# Nanobody design against a Lar family protein

The target was a Lar family restriction alleviation protein from Gammaproteobacteria.

Target sequence: MDMPSPCPNCGNIVEFHDMVNHPNEFRTLVCEECHDQIQEENNRGDMVDKFGNRITWKADPDDGLIESSVNSEEIATWCYEDEAEATFLSFMEIWNKAQERAQVAHESI

Starting nanobody, numbered sequentially along the chain: DVQLVESGGGVVQPGGSLRLSCVASGYVSNLDYVGWYRQAPGKEREKVAHIRRSGSINYADSAKGRFTISRDESKNTVYLQMNSLRPEDTAAYYCRAVRNSLRRSYWGQGTLVTVSS

Computed backbone of the complex, before any changes:
Amino acid sequence: MDMPSPCPNCGNIVEFHDMVNHPNEFRTLVCEECHDQIQEENNRGDMVDKFGNRITWKADPDDGLIESSVNSEEIATWCYEDEAEATFLSFMEIWNKAQERAQVAHESI
Amino acid sequence: DVQLVESGGGVVQPGGSLRLSCVASGYVSNLDYVGWYRQAPGKEREKVAHIRRSGSINYADSAKGRFTISRDESKNTVYLQMNSLRPEDTAAYYCRAVRNSLRRSYWGQGTLVTVSS
């Protein structure tokens, strides 16, 4: 028989059998609410590019798509195979290089 | 650039069937993702089903057991077979494709499905 236990992430008391694996931490159980919140945070974010633009991203693990935007305008969509954030960071390298090339071309006019 | 043209929509009675087609320009085998989406009046667009380049398929809960997505590379087409249609399936249906090499998604113009008695 399971005992009521505090979630180590939020402190809420839940039944032990209702706890699920922490998405990021080995051998850690959390309540379902914390699991869902952590997964949501793992699948979105933002970053400021080299020129001060705020690039946002969101991934949907059910379809395996990641989308990136600048000022709410979609700039890229692709399938990812591994972790969404790592894939986004790789995209940011390409994005920054493309912005550098555009800046140089503009100044050469 | 990928162009997508949907067809096969129409008016059917509840319990009826329709097969939607999404014909792609270029090779459908080069698309990393093809999905069917729908939007009913006053509602947000929602995914119905998708097929990935690997052949992996996923269905929304509302479609499981009634709809089947498939791909025919010789015809450059992705199908959505819709059986046991209900009035709540009434929507515009859209095809979406994603090509990773371009990091772009593409949408068709849609085909209308109406389920009414």

All structures and binding changes here came from computational prediction, and none was measured.

## 1. Y33->W and V34->M

The CDR1 mutations Y33->W and V34->M gave a poorer predicted binder than the parent, here the starting nanobody. Y33 had rested against the target's D63 and L65, while V34 had no consistent contact. The variant could not be placed reliably, so it was unclear whether the larger ring or the longer methionine was responsible.

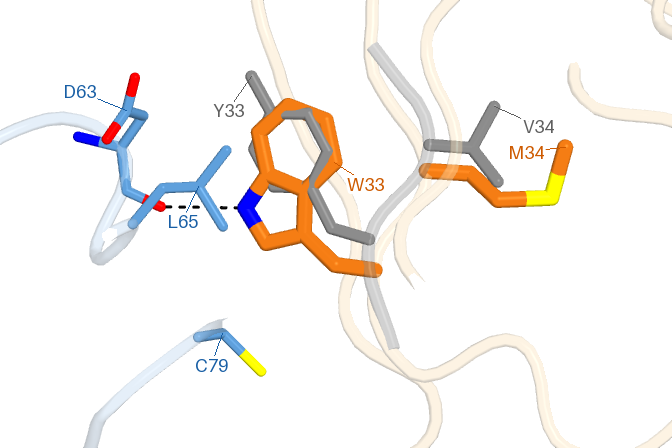
Y33->W and V34->M near target D63, L65 and C79, with old side chains gray, new ones orange and target residues blue. Dashes in these pictures mark polar contacts in a single prediction; the text follows the consensus of the predictions, so the two can differ.

## 2. Y33->A and R104->K

With Y33->A in CDR1 and R104->K in CDR3, the design was a much poorer predicted binder. No dependable pose emerged. Alanine removed the ring that had covered target D63 and L65. R104 had bonded to target T77 through its backbone, which lysine could also do, making the missing ring the likelier cause.

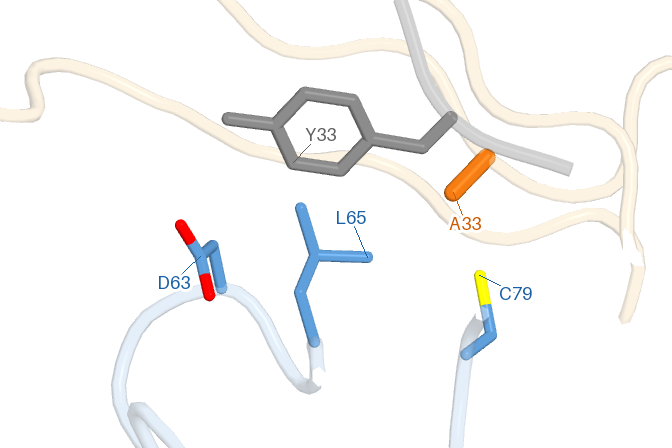
Y33->A beside target D63, L65 and C79.

## 3. V98->Y and S105->R

Pairing V98->Y with S105->R, both in CDR3, produced a much poorer predicted binder. V98 had nestled against target L65, T77 and W78, and S105 against T77. Larger side chains may have crowded this stretch of target strand, although the modelled complex was too uncertain to show it.

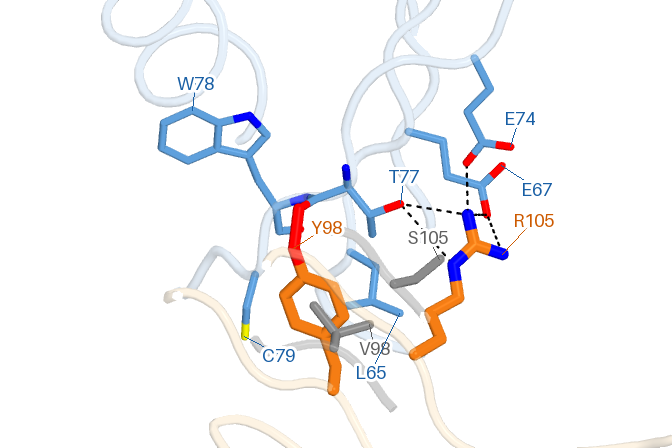
V98->Y and S105->R with target L65, T77 and W78.

## 4. Y33->H and N58->V

A much poorer predicted binder came from Y33->H in CDR1 and N58->V in CDR2. Histidine offered a smaller, more polar ring than the tyrosine that had lain on target D63 and L65. Valine replaced a polar residue that only grazed target D62. Either could have mattered, and there was no reliable pose to distinguish them.

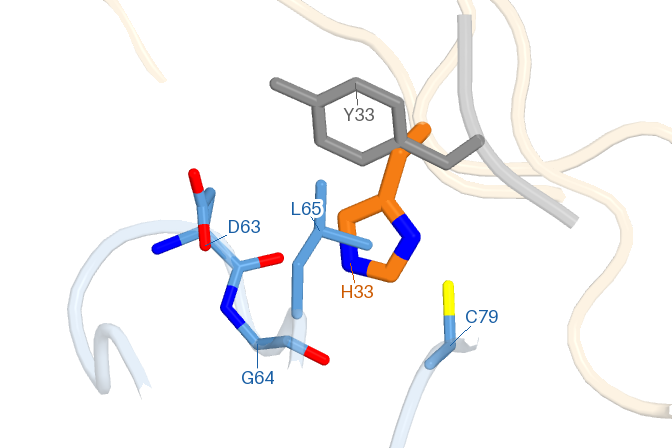
Y33->H, overlaid on the parent's pose, near target D63, L65 and C79.

## 5. Y33->W and R99->N

Y33->W in CDR1 with R99->N in CDR3 made a better predicted binder, which became the parent. Where tyrosine had contacted target D63 and L65, tryptophan lay against L65 and C79 and hydrogen bonded to the D63 backbone. Its indole suited a spot offering both nonpolar surface and a hydrogen bond acceptor. N99 just brushed target T77, whereas R99 had made no lasting contact.

Elsewhere in the nanobody, Y37 gained a hydrogen bond to target D63, and K47 settled against the same residue. R52 traded its contact with target C79 for a hydrogen bond to the Y80 backbone. Since design 1 also contained W33, the different outcomes pointed to the accompanying mutations, and tryptophan alone could not be credited.

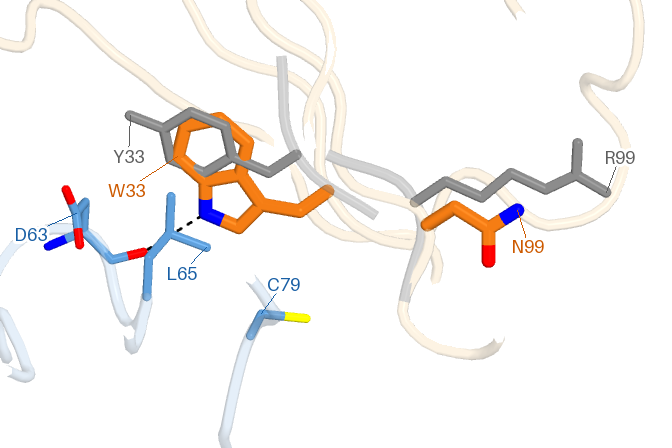
Y33->W and R99->N with target D63, L65 and C79.

## 6. W33->Y and N100->D

The CDR1 reversion W33->Y, together with N100->D in CDR3, gave a comparable predicted binder, and the parent was kept. Tyrosine lost the hydrogen bond to target D63 but lay against D63, L65 and C79. D100 preserved asparagine's contact and backbone hydrogen bond with C79. Nanobody R52 returned from target Y80 to C79, and K47 gained contact with target D62.

Either large aromatic ring therefore seemed workable at position 33. This hinted that R99->N had contributed in design 5, though it was never tested alone.

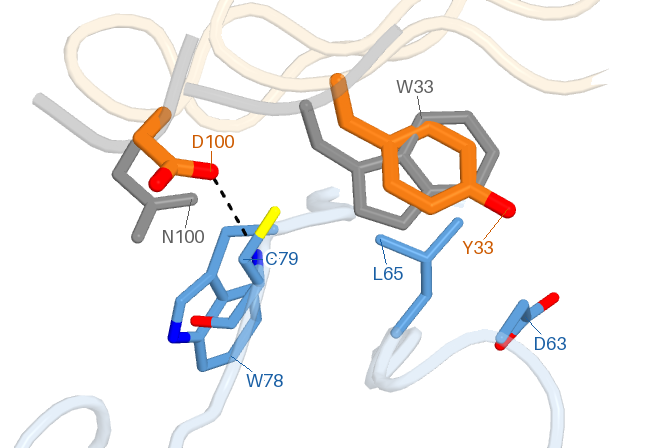
W33->Y and N100->D near target D63, L65, W78 and C79.

## 7. D32->N and N58->D

Introducing D32->N in CDR1 and N58->D in CDR2 left a much poorer predicted binder, with no trustworthy pose. D32 had only skimmed target C79, and N58 target D62, so lost contacts explained little. A new negative charge near the acidic D62 might have been repelled, or D32 might have helped shape its own loop.

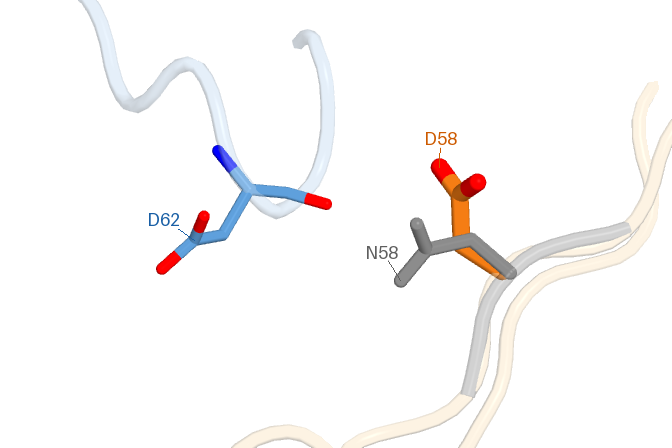
N58->D, overlaid on the parent's pose, next to target D62.

## 8. R103->S and S105->I

The design carrying R103->S and S105->I in CDR3 was a much poorer predicted binder. R103 had formed a backbone-to-backbone hydrogen bond with target T77 and laid its long side chain on W78 and F91. Serine was probably too short to cover those rings, while isoleucine added branched bulk where S105 had met T77. The uncertain pose left both explanations open.

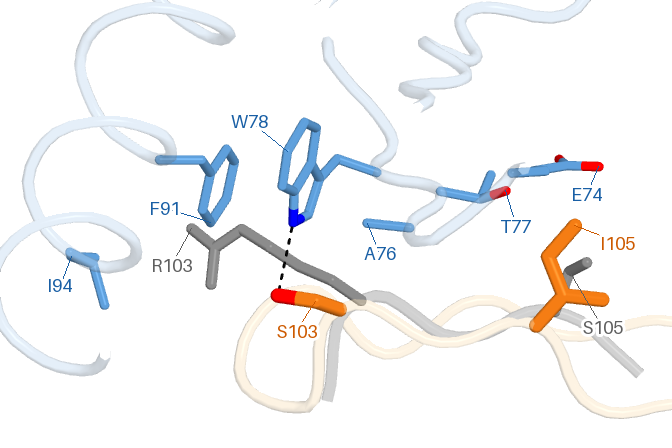
R103->S and S105->I with target T77, W78 and F91.

## 9. R52->Y and S105->G

R52->Y in CDR2 plus S105->G in CDR3 yielded an about equally good predicted binder, and neither mutation was carried forward. Y52 kept arginine's hydrogen bond to the target's Y80 backbone and spread its ring over C79, Y80 and E81. Nanobody S54 and S56 gained hydrogen bonds to target E81, and W33 added contact with target D63.

Glycine, however, hardly reached target T77, which serine had rested on. Gains and losses may have cancelled, or neither may have mattered much.

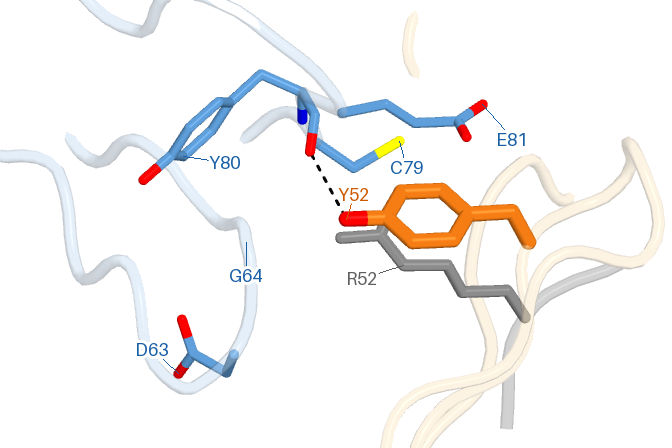
R52->Y beside target C79, Y80 and E81.

## 10. R96->K and V98->R

Two CDR3 mutations, R96->K and V98->R, resulted in a much poorer predicted binder. R96 had formed a salt bridge with target E67, and lysine kept the charge with a shorter reach. Arginine at 98 put a long, charged side chain where valine had met target L65, T77 and W78. That mismatch was plausible, but no credible complex emerged to support it.

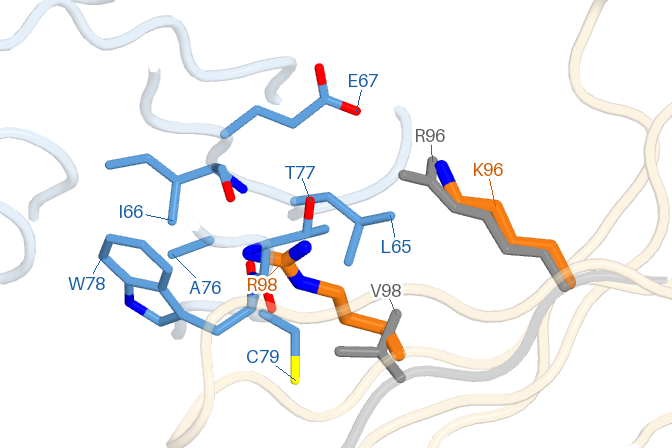
R96->K and V98->R, overlaid on the parent's pose, near target L65, E67, T77 and W78.

## 11. V98->F and R103->G

Combining V98->F and R103->G in CDR3 also gave a much poorer predicted binder, whose placement was unresolved. Phenylalanine was nonpolar like valine but perhaps too large for the site by target L65, T77 and W78. Glycine removed the side chain covering target W78 and F91, and may have loosened the backbone that paired with T77.

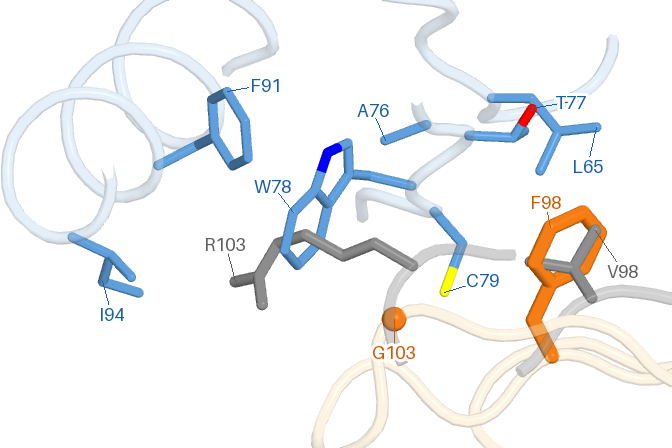
V98->F and R103->G with target L65, T77, W78 and F91.

## 12. V28->I and R103->L

With V28->I in CDR1 and R103->L in CDR3, the nanobody was a better predicted binder and took over as parent. L103 retained the backbone bond to target T77 and the contacts with W78 and F91, and added A76. Nanobody N100 also came to rest on target W78.

Leucine likely suited this hydrophobic patch better than a charged arginine. Position 28 had no stable target contact before or after, although an indirect effect could not be excluded.

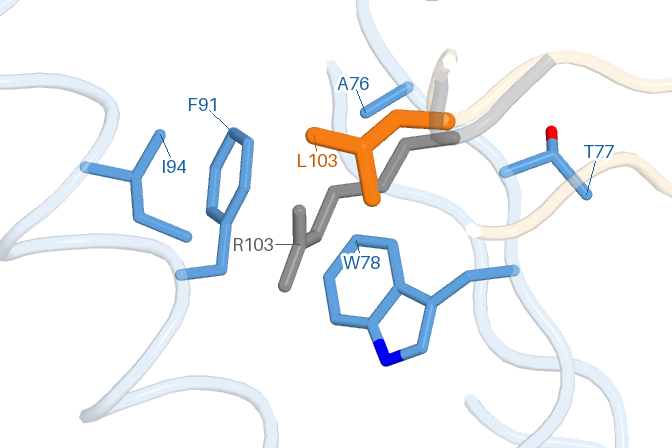
R103->L among target A76, T77, W78 and F91.

## 13. D32->L and R96->L

D32->L in CDR1 and R96->L in CDR3 turned the parent into a much poorer predicted binder. R96 had been lying against target L65 while pairing with E67, and leucine could not supply that salt bridge. D32 had only glanced off target C79. The lost charge pair was a reasonable suspect, but the pose was unreliable, and design 7 had also fared badly when D32 was replaced.

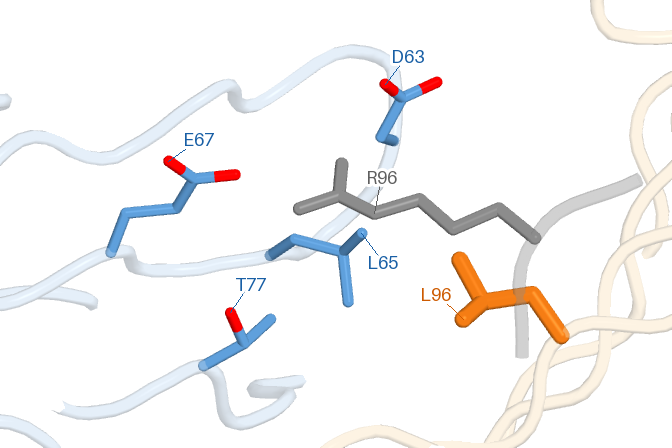
R96->L near target L65 and E67.

## 14. H50->R and R96->K

A design with H50->R in CDR2 and R96->K in CDR3 was a much poorer predicted binder. H50 had sat against target D63, whereas R50 scarcely reached D62 and D63. K96 kept the salt bridge to target E67 but lost arginine's contact with L65.

Nanobody K47 exchanged a hydrogen bond to the target's D62 backbone for a salt bridge with D63, and L103 lost contact with target A76. Favorable charge pairing apparently did not make up for the looser fit.

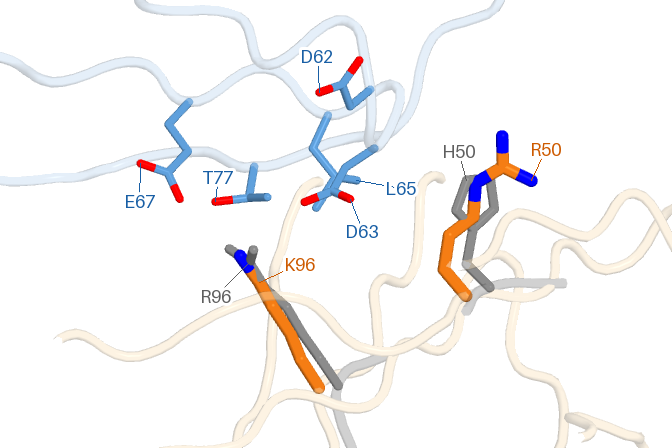
H50->R and R96->K with target D62, D63, L65 and E67.

## 15. L103->F and R104->K

The neighboring CDR3 mutations L103->F and R104->K produced a better predicted binder, and both passed into the new parent. F103 kept leucine's contacts with target A76, W78 and F91 and extended to I94, which shared a helix with F91. Both nanobody positions retained their backbone bonds to target T77.

The larger ring probably filled the hydrophobic patch more fully. Lysine's contact was the same as arginine's, though its contribution was not separated.

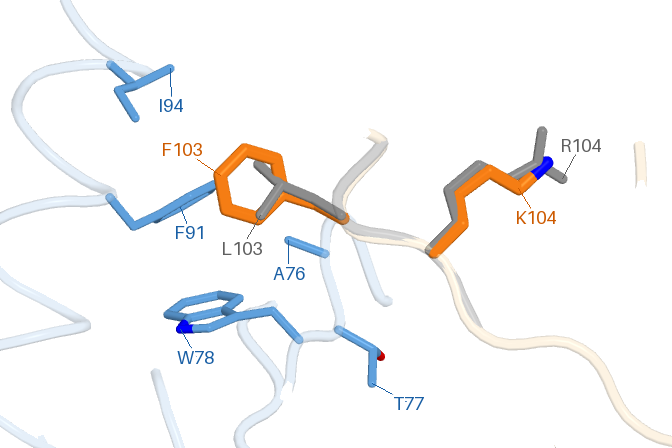
L103->F and R104->K with target A76, T77, W78, F91 and I94.

## 16. W33->R and H50->R

Making W33->R in CDR1 and H50->R in CDR2 gave a poorer predicted binder. Both arginines formed salt bridges with target D63 and hydrogen bonded to its backbone, and nanobody Y37 gained close contact there. R33 still touched target L65 but lost tryptophan's contact with C79. The missing aromatic surface, or the crowding of positive charges around one aspartate, may have outweighed the new bonds.

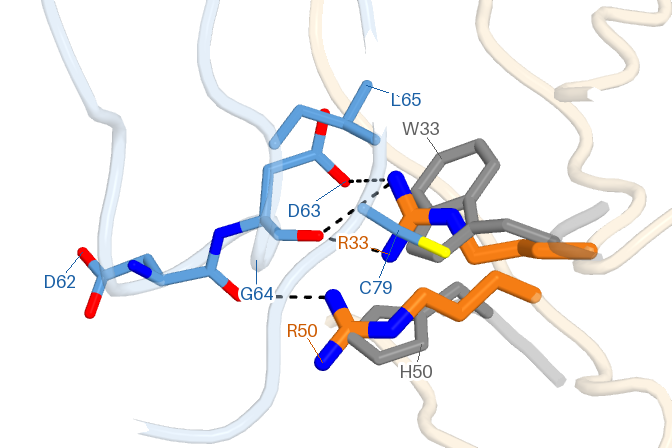
W33->R and H50->R near target D63, L65 and C79.

## 17. D32->E and N100->R

D32->E in CDR1 with N100->R in CDR3 led to a much poorer predicted binder that could not be positioned with confidence. N100 had lain on target W78 and hydrogen bonded to the C79 backbone, a site that had accepted the similarly sized aspartate. Arginine may have been too long. Glutamate lengthened a residue only marginally touching C79, and could also have contributed.

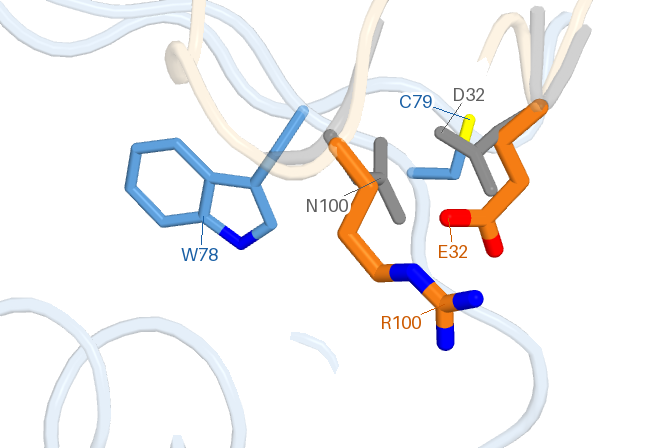
D32->E and N100->R beside target W78 and C79.

## What the predictions favored

Design 15 was the best overall, carrying V28->I, Y33->W, R99->N, R103->F and R104->K relative to the start. It was a much better predicted binder than the starting nanobody, with a moderately confident modelled interface.

Final sequence: DVQLVESGGGVVQPGGSLRLSCVASGYISNLDWVGWYRQAPGKEREKVAHIRRSGSINYADSAKGRFTISRDESKNTVYLQMNSLRPEDTAAYYCRAVNNSLFKSYWGQGTLVTVSS

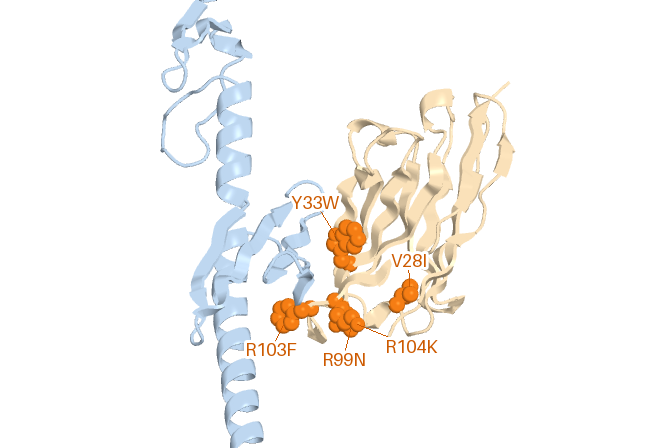
The final complex, with the target pale blue, the nanobody pale orange and side chains differing from the start as orange spheres.

The predictions favored a CDR3 whose backbone paired with target T77 at positions 103 and 104, with a large hydrophobic side chain at 103 covering target A76, W78, F91 and I94. Nearby, they favored compact valine at 98 against target L65 and W78, asparagine or aspartate at 100 by the C79 backbone, and a small residue at 105. Arginine at 96 provided both a salt bridge to target E67 and contact with L65.

Around target D63, L65 and C79, they favored tryptophan or tyrosine at nanobody position 33, supported at D63 by H50 and the framework residues Y37 and K47. Either arginine or tyrosine at 52 could bond to the target's Y80 backbone.

Because mutations came in pairs, the cautions remained inferences. The predictions argued against small residues at 33 or 103, bulk at 98 or 105, long side chains at 100, replacing D32, N58 or R96, and adding arginines around target D63 at the expense of close packing.